The binder, a nanobody, covers a surface of the DUF3168 domain-containing protein from Caldiarchaeum subterraneum that is formed by β-strands and a short helical turn, with hydrophobic and charged side chains lying close together.

Target sequence: MTWLTSLVEQLVQTIRGEAGIPVYVGWRPATTLPMATLQIRNCEITPLDLSANIHLITADVQIDFWHSSAKACDETVEKTLAALEQARGSLGIFFLGVEGLADVGDEKAFRKMLLLRLKTVK

Starting nanobody: QVQLQESGGGLVQPGGSLRLSCSASGSIFSILIMGWYRQALGKQRELVANITLDGSTKYIDSVKGRFTISRDNAKNMVYLQMNSLKPEDTAVYFCNAVLAVNPDGDDLSSYWGQGTQVTVSS

Co-folded model of the target and the binder:
Amino acid sequence: MTWLTSLVEQLVQTIRGEAGIPVYVGWRPATTLPMATLQIRNCEITPLDLSANIHLITADVQIDFWHSSAKACDETVEKTLAALEQARGSLGIFFLGVEGLADVGDEKAFRKMLLLRLKTVK
Amino acid sequence: QVQLQESGGGLVQPGGSLRLSCSASGSIFSILIMGWYRQALGKQRELVANITLDGSTKYIDSVKGRFTISRDNAKNMVYLQMNSLKPEDTAVYFCNAVLAVNPDGDDLSSYWGQGTQVTVSS
Repeated sequence: MTWLTSLVEQLVQTIRGEAGIPVYVGWRPATTLPMATLQIRNCEITPLDLSANIHLITADVQIDFWHSSAKACDETVEKTLAALEQARGSLGIFFLGVEGLADVGDEKAFRKMLLLRLKTVK
Repeated sequence: QVQLQESGGGLVQPGGSLRLSCSASGSIFSILIMGWYRQALGKQRELVANITLDGSTKYIDSVKGRFTISRDNAKNMVYLQMNSLKPEDTAVYFCNAVLAVNPDGDDLSSYWGQGTQVTVSS
């Protein structure tokens, strides 16, 4: 699925560029601050036009943020959401919704978990 | 309600060019895909080219290198530049859009224009 890999790379690049923090694909323990991880939790693929090989993609994306303070985490989440909204056209995302945002206990840092649902056509 | 209106068809000699236009109007949140299909006499309607929200394009093999699809998102317009036309390109050309009327993105609908005749004949 080259389109899924491309979407993930574009999301990572957008977040890195605008939030200015390291972003890794897949969960990993936080070893430096700040950082984020991005995971695809679920991906539903629905045919829209089989003759043109066009599909609706509904993806649930989890982004975890680790930072030195709760305020800095919140600011990073806010920057990330703003960056994704600005990039919707170039990413081909016609729907972007926040499914959840939660503080998560962590011994080393302040951690926020952001759950997004996005819809695109590939 | 959404309406699609094609223009730009006509009679042209082999090797000639035409530019088709399609405008979409009405209650539209986002146009995900706009495209052109054609139907020759006695044949089934076939995809010619489409263009997605992010600008990605697809063409059937028989028109690659000769036809160019483009869109103007601000005007809800799609264009098909047809160069090096052949008698085999003779057909009624239909504009198609797959779009969302609502911001929630849950219900997508496909809309069609009435078609414009393209005839390639000496």

All structures here are predictions, and the outcomes are computed from them rather than measured. Numbering is sequential along each chain and follows no antibody scheme. Each design is made from, and compared with, the baseline, meaning the best design so far.

## Design 1: L53Y

Binder L53, in CDR2, rests against target G92 and F94. With tyrosine there, predicted binding is about the same, and the starting nanobody stays the baseline. The ring keeps both contacts and reaches target I93, while binder I33 trades target V121 for L48. The extra reach seems to add little.

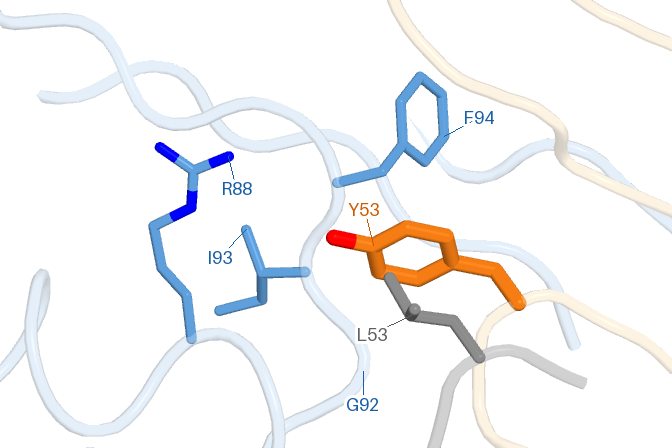
L53Y beside target R88, G92, I93 and F94, with the old side chain in gray, the new one in orange and target residues in blue. Throughout, dashed lines are the polar contacts of just the one model drawn; a bond that most other predictions lack is treated as absent in the text.

## Design 2: F29I

Isoleucine replaces binder F29, a CDR1 residue that only grazes target F94. The design is predicted to bind about as well and is set aside. I29 has no consistent contact with the target, and binder I33 picks up target L48. The old ring was probably contributing little.

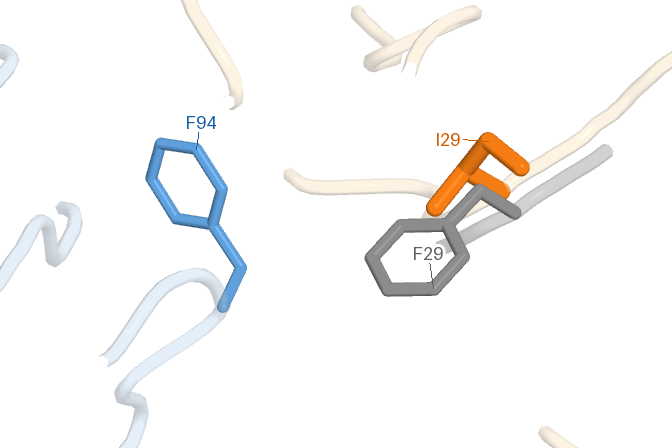
F29I, shown with target F94.

## Design 3: K58T/L108N

Binder K58, in CDR2, hydrogen-bonds to the backbone of target A52, and binder L108, in CDR3, lies against target L48, L56 and F94. Changing them to threonine and asparagine leaves predicted binding essentially unchanged, and neither is kept. T58 only brushes target A52, as N108 does target L48 and L56, while binder I33 moves from target V121 to L48. The contacts do not explain why these losses are tolerated.

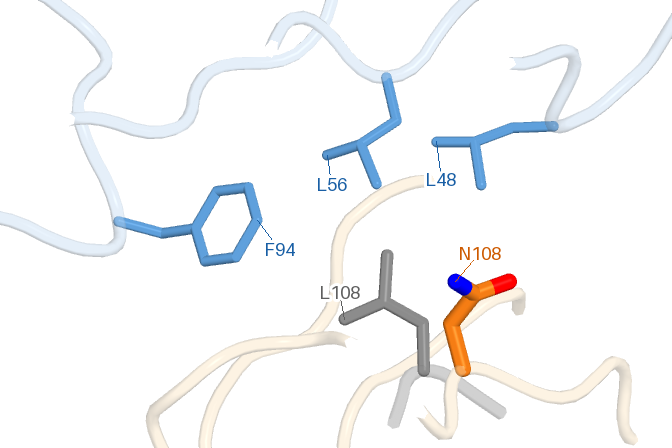
L108N with target L48, L56 and F94.

## Design 4: N96R/D104R

Two CDR3 residues become arginine: N96, which has no stable target contact, and D104, which lightly touches target F95 and K119. The pair is predicted to bind better and enters the baseline.

R96 forms a salt bridge with target D49. R104 lies against target F95 and makes a backbone hydrogen bond to target K119. Binder I33 also gains target L48, and binder N50 gains target I54. Pairing the aspartate's charge and laying a long side chain on an aromatic ring could each help, but neither substitution is tested alone.

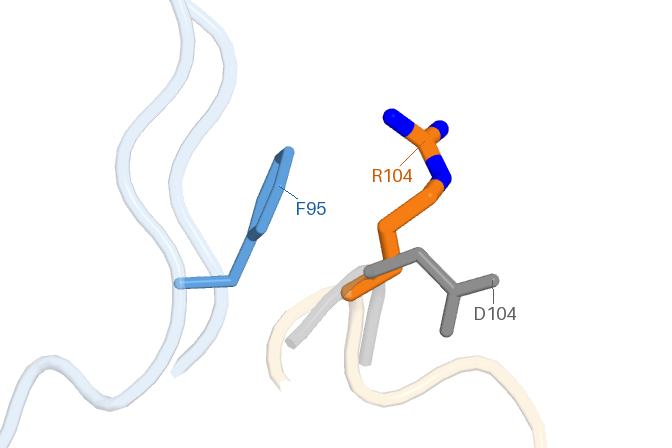
D104R with target F95.

## Design 5: N50M

Binder N50, in CDR2, sits against target I54. Methionine in its place is predicted to bind far better, making N50M/N96R/D104R the baseline. M50 covers target A52 as well as I54. Binder L32 now reaches target L48, and framework Y37 settles against target D49 and S51. A flexible nonpolar chain likely suits this hydrophobic spot better than an amide, which must give up water to be buried.

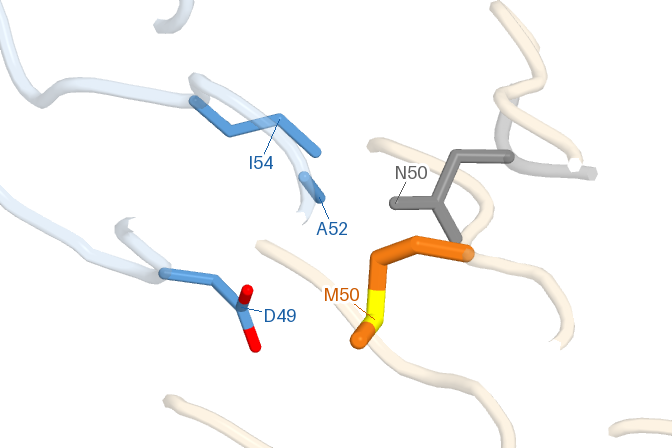
N50M with target D49, A52 and I54.

## Design 6: K58H/P103V

In this baseline, binder K58 hydrogen-bonds to the backbone of target A52 and N53 and leans on target I54, while P103 in CDR3 skims target F94 and F95. With histidine and valine at these positions, the design is predicted to bind far worse and is dropped.

The nanobody shifts on the target. H58 meets target V121, V103 has no lasting contact, and binder L32, I33 and Y37 lose their packing against target L48, I54 and D49, respectively. Losing either the lysine's hydrogen bonds or the proline's rigidity could be responsible.

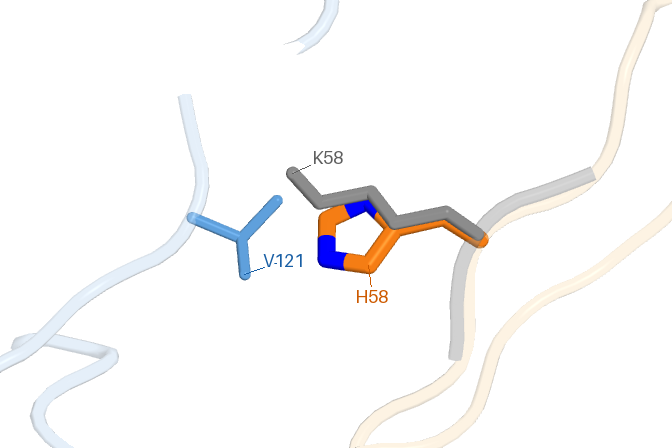
K58H with target V121, the old binder laid onto the new pose.

## Design 7: G105S

Binder G105, in CDR3, makes glancing contact with target F94 and K119. Serine makes predicted binding far worse, so glycine stays. S105 just reaches target F95. Binder L53, K58 and D106 gain some packing, but binder L32 loses target L48, and binder Y37 no longer rests on target D49 and S51. The loop may need a backbone shape that only glycine adopts easily.

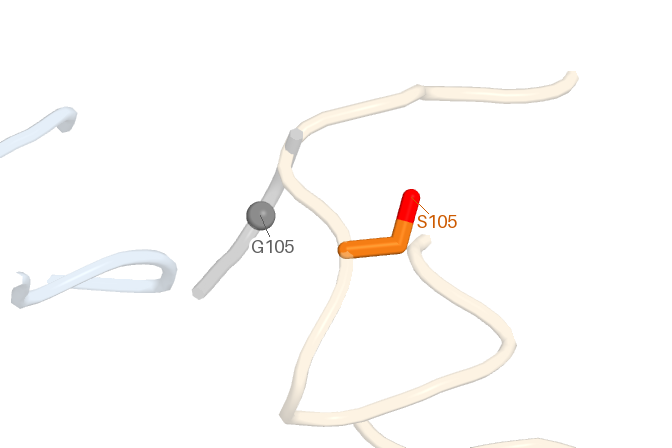
G105S, the old binder laid onto the new pose, with no target residue near enough to draw.

## Design 8: M50F

Phenylalanine replaces binder M50, which covers target A52 and I54. The design is predicted to bind far worse, and methionine is retained. F50 keeps both contacts and adds target D49, yet binder L32, Y37 and T52 lose packing against target L48, D49 and I54, respectively. The rigid ring may prop its neighbours away from the surface.

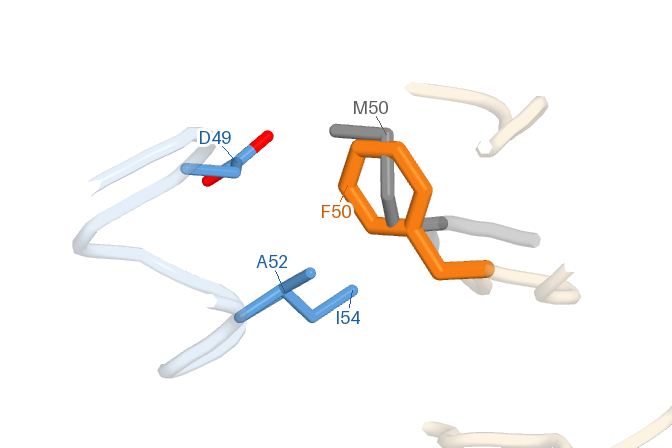
M50F with target D49, A52 and I54.

## Design 9: K58Q

Binder K58, with its bonds to the target A52 and N53 backbone and its contact with target I54, becomes glutamine. Predicted binding is worse, and the baseline stands. Q58 bonds to and rests on target A52 but misses N53 and I54, and binder Y37 loses its packing on target D49. The shorter, neutral side chain appears to do only part of lysine's job.

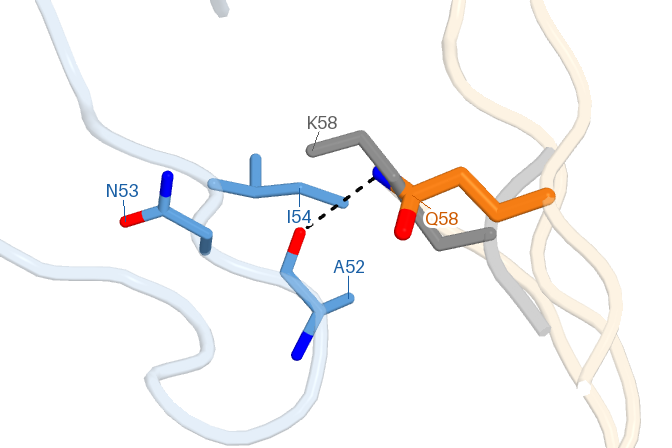
K58Q with target A52, N53 and I54.

## Design 10: I33M

Binder I33, in CDR1, contacts target L48 and I54. Methionine gives comparable predicted binding and is not carried forward. It holds both contacts and adds target D49, which suggests that another nonpolar side chain of similar size can fill this space.

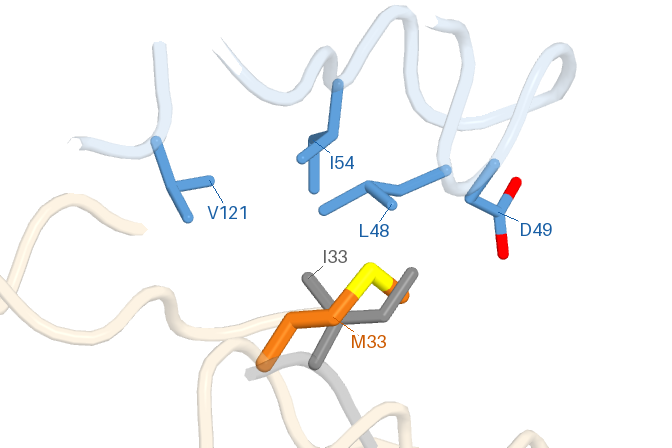
I33M with target L48, D49, I54 and V121.

## Design 11: G105E

Glutamate takes the place of binder G105, which grazes target F94 and K119. This design is predicted to bind worse and is discarded. E105 only brushes target K119, forming no salt bridge. Binder P103 gains packing on target F94 and F95 and a backbone hydrogen bond to target K119, and binder R104 moves away from the like charge of target R117, but binder Y37 loses packing on target D49. As with serine, adding a side chain probably reshapes the loop at a net cost.

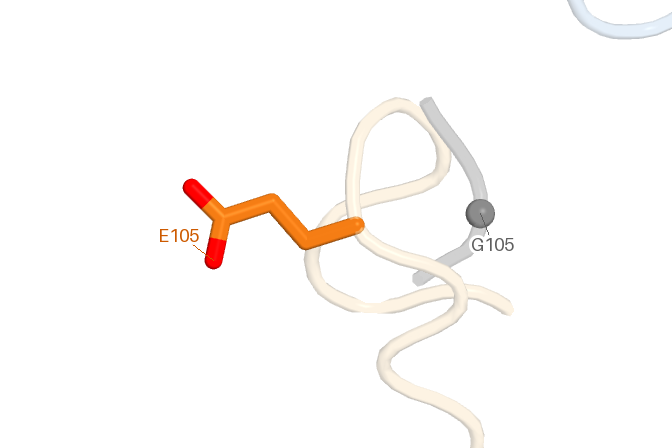
G105E, the old binder laid onto the new pose, with no target residue near enough to draw.

## Design 12: K58W

Tryptophan is substituted for binder K58, which spans target A52, N53 and I54. Predicted binding is far worse, and lysine stays. W58 lies on target A52 without the backbone hydrogen bonds. Binder M50 gains target D49, but binder Y37 loses its packing there, and binder L32 and I33 both leave target L48. Bulk seems a poor replacement for lysine's polar contacts in this baseline.

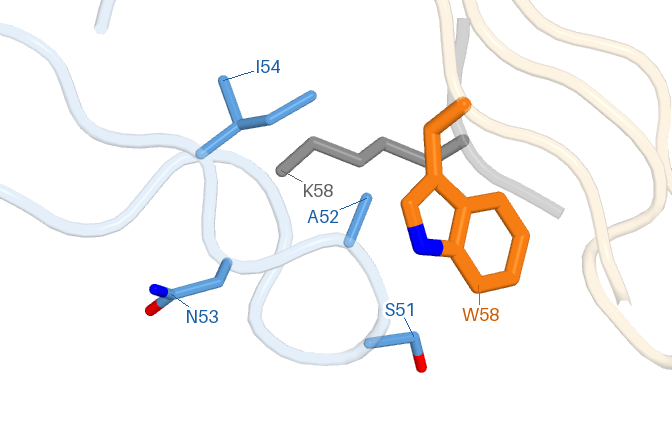
K58W with target S51, A52, N53 and I54.

## Design 13: D106M

Binder D106, in CDR3, forms a salt bridge with target K119. The methionine variant is predicted to bind far worse and is not kept. M106 scarcely reaches that lysine, binder Y37 loses packing on target D49, and binder R104 moves away from target R117. The missing charge pair is the likeliest cause.

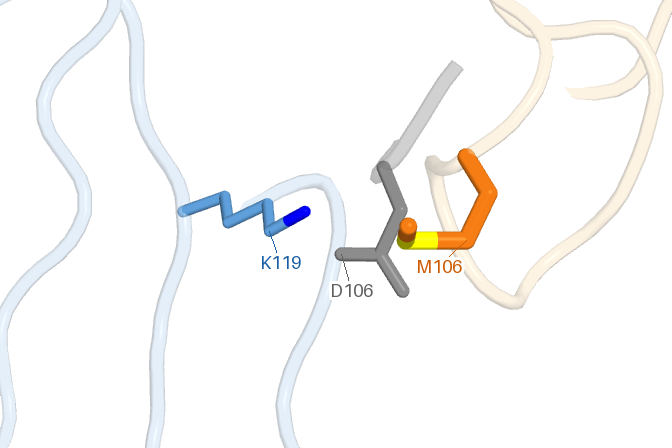
D106M with target K119.

## Design 14: L108V

Binder L108, now in only light contact with target L48 and L56, becomes valine. The result is predicted to bind far worse, leaving the baseline as it is. V108 meets target F94, while binder L32 loses target L48 and binder Y37 loses packing on target D49 and S51. Asparagine is tolerated here in design 3, so valine's branching next to the backbone may be the problem, though that design has a different baseline and a second substitution.

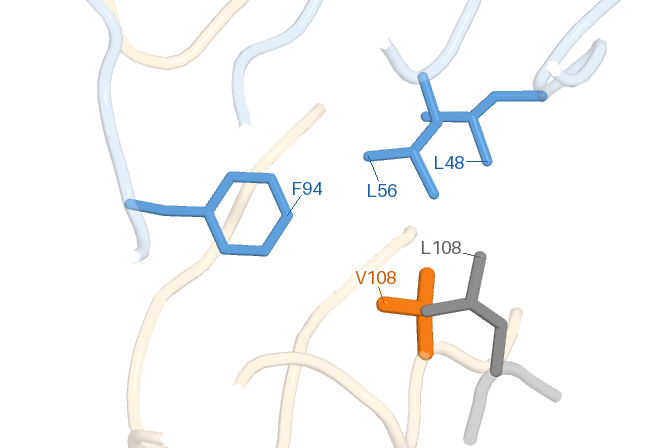
L108V with target L48, L56 and F94.

## Design 15: I33K

Lysine replaces binder I33, which lies against target L48 and I54. Predicted binding is far worse, and isoleucine is retained. The variant cannot be placed reliably on the target, so its contacts are unknown. Since methionine is tolerated, the likely cost is burying a charge against hydrophobic side chains.

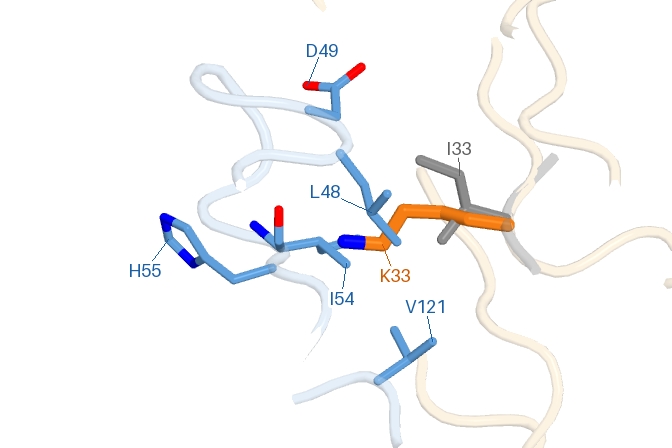
I33K, the variant laid onto the earlier design's pose, with target L48, D49, I54, H55 and V121.

## Design 16: S30W

Binder S30, in CDR1, makes no regular contact with the target. With tryptophan there, the design is predicted to bind better and becomes the baseline. W30 rests against target F94, probably because its large ring bridges a gap that serine cannot.

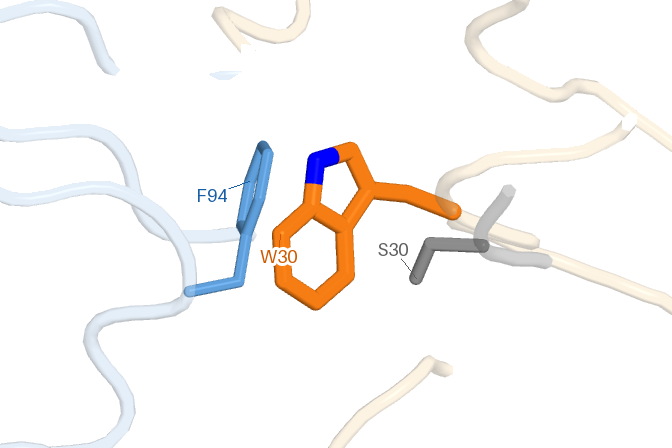
S30W with target F94.

## What the target wants

The best design overall is S30W/N50M/N96R/D104R. It is predicted to bind far better than the starting nanobody, with moderate confidence in the modelled interface.

Final nanobody: QVQLQESGGGLVQPGGSLRLSCSASGSIFWILIMGWYRQALGKQRELVAMITLDGSTKYIDSVKGRFTISRDNAKNMVYLQMNSLKPEDTAVYFCRAVLAVNPRGDDLSSYWGQGTQVTVSS

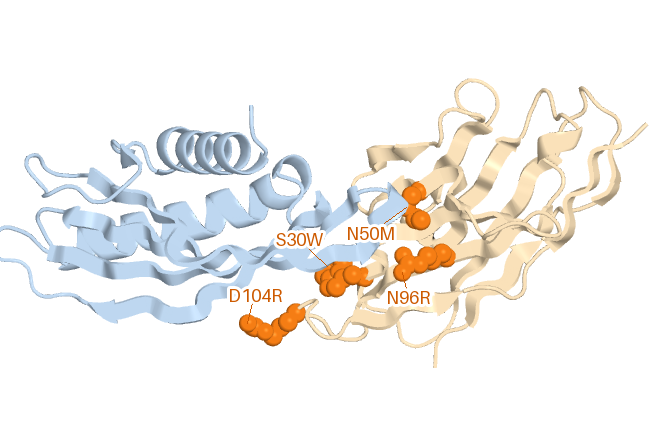
The final complex, with the target in pale blue, the binder in pale orange and the side chains that differ from the start as orange spheres.

The predictions favor nonpolar cover for target L48, A52, I54, F94 and V121, supplied largely by binder W30, L32, I33 and M50. Methionine suits binder position 50 far better than asparagine or phenylalanine, position 33 accepts isoleucine or methionine, and position 30 benefits from a large aromatic ring.

Around that patch, they favor matched polar partners. Target D49 takes a hydrogen bond from binder Y37 and a salt bridge from binder R96. Binder R104 lies on target F95 and pairs with target E99 despite nearby target R117, although the two binder arginines are supported only as a pair. Lysine is preferred at binder 58, against the backbone of the target's helical turn, at least once M50 and the arginines are present. Aspartate is favored over methionine at binder 106, though its salt bridge to target K119 does not appear in the final model.

The substitutions to avoid in the binder are a positive charge at 33, a bulky ring at 50 or 58, a side chain in place of G105, loss of the acid at 106, and valine at 108. A new contact at the substituted position is not enough in itself: several designs that gain one are predicted to bind worse while their other residues lose packing around target L48 and D49.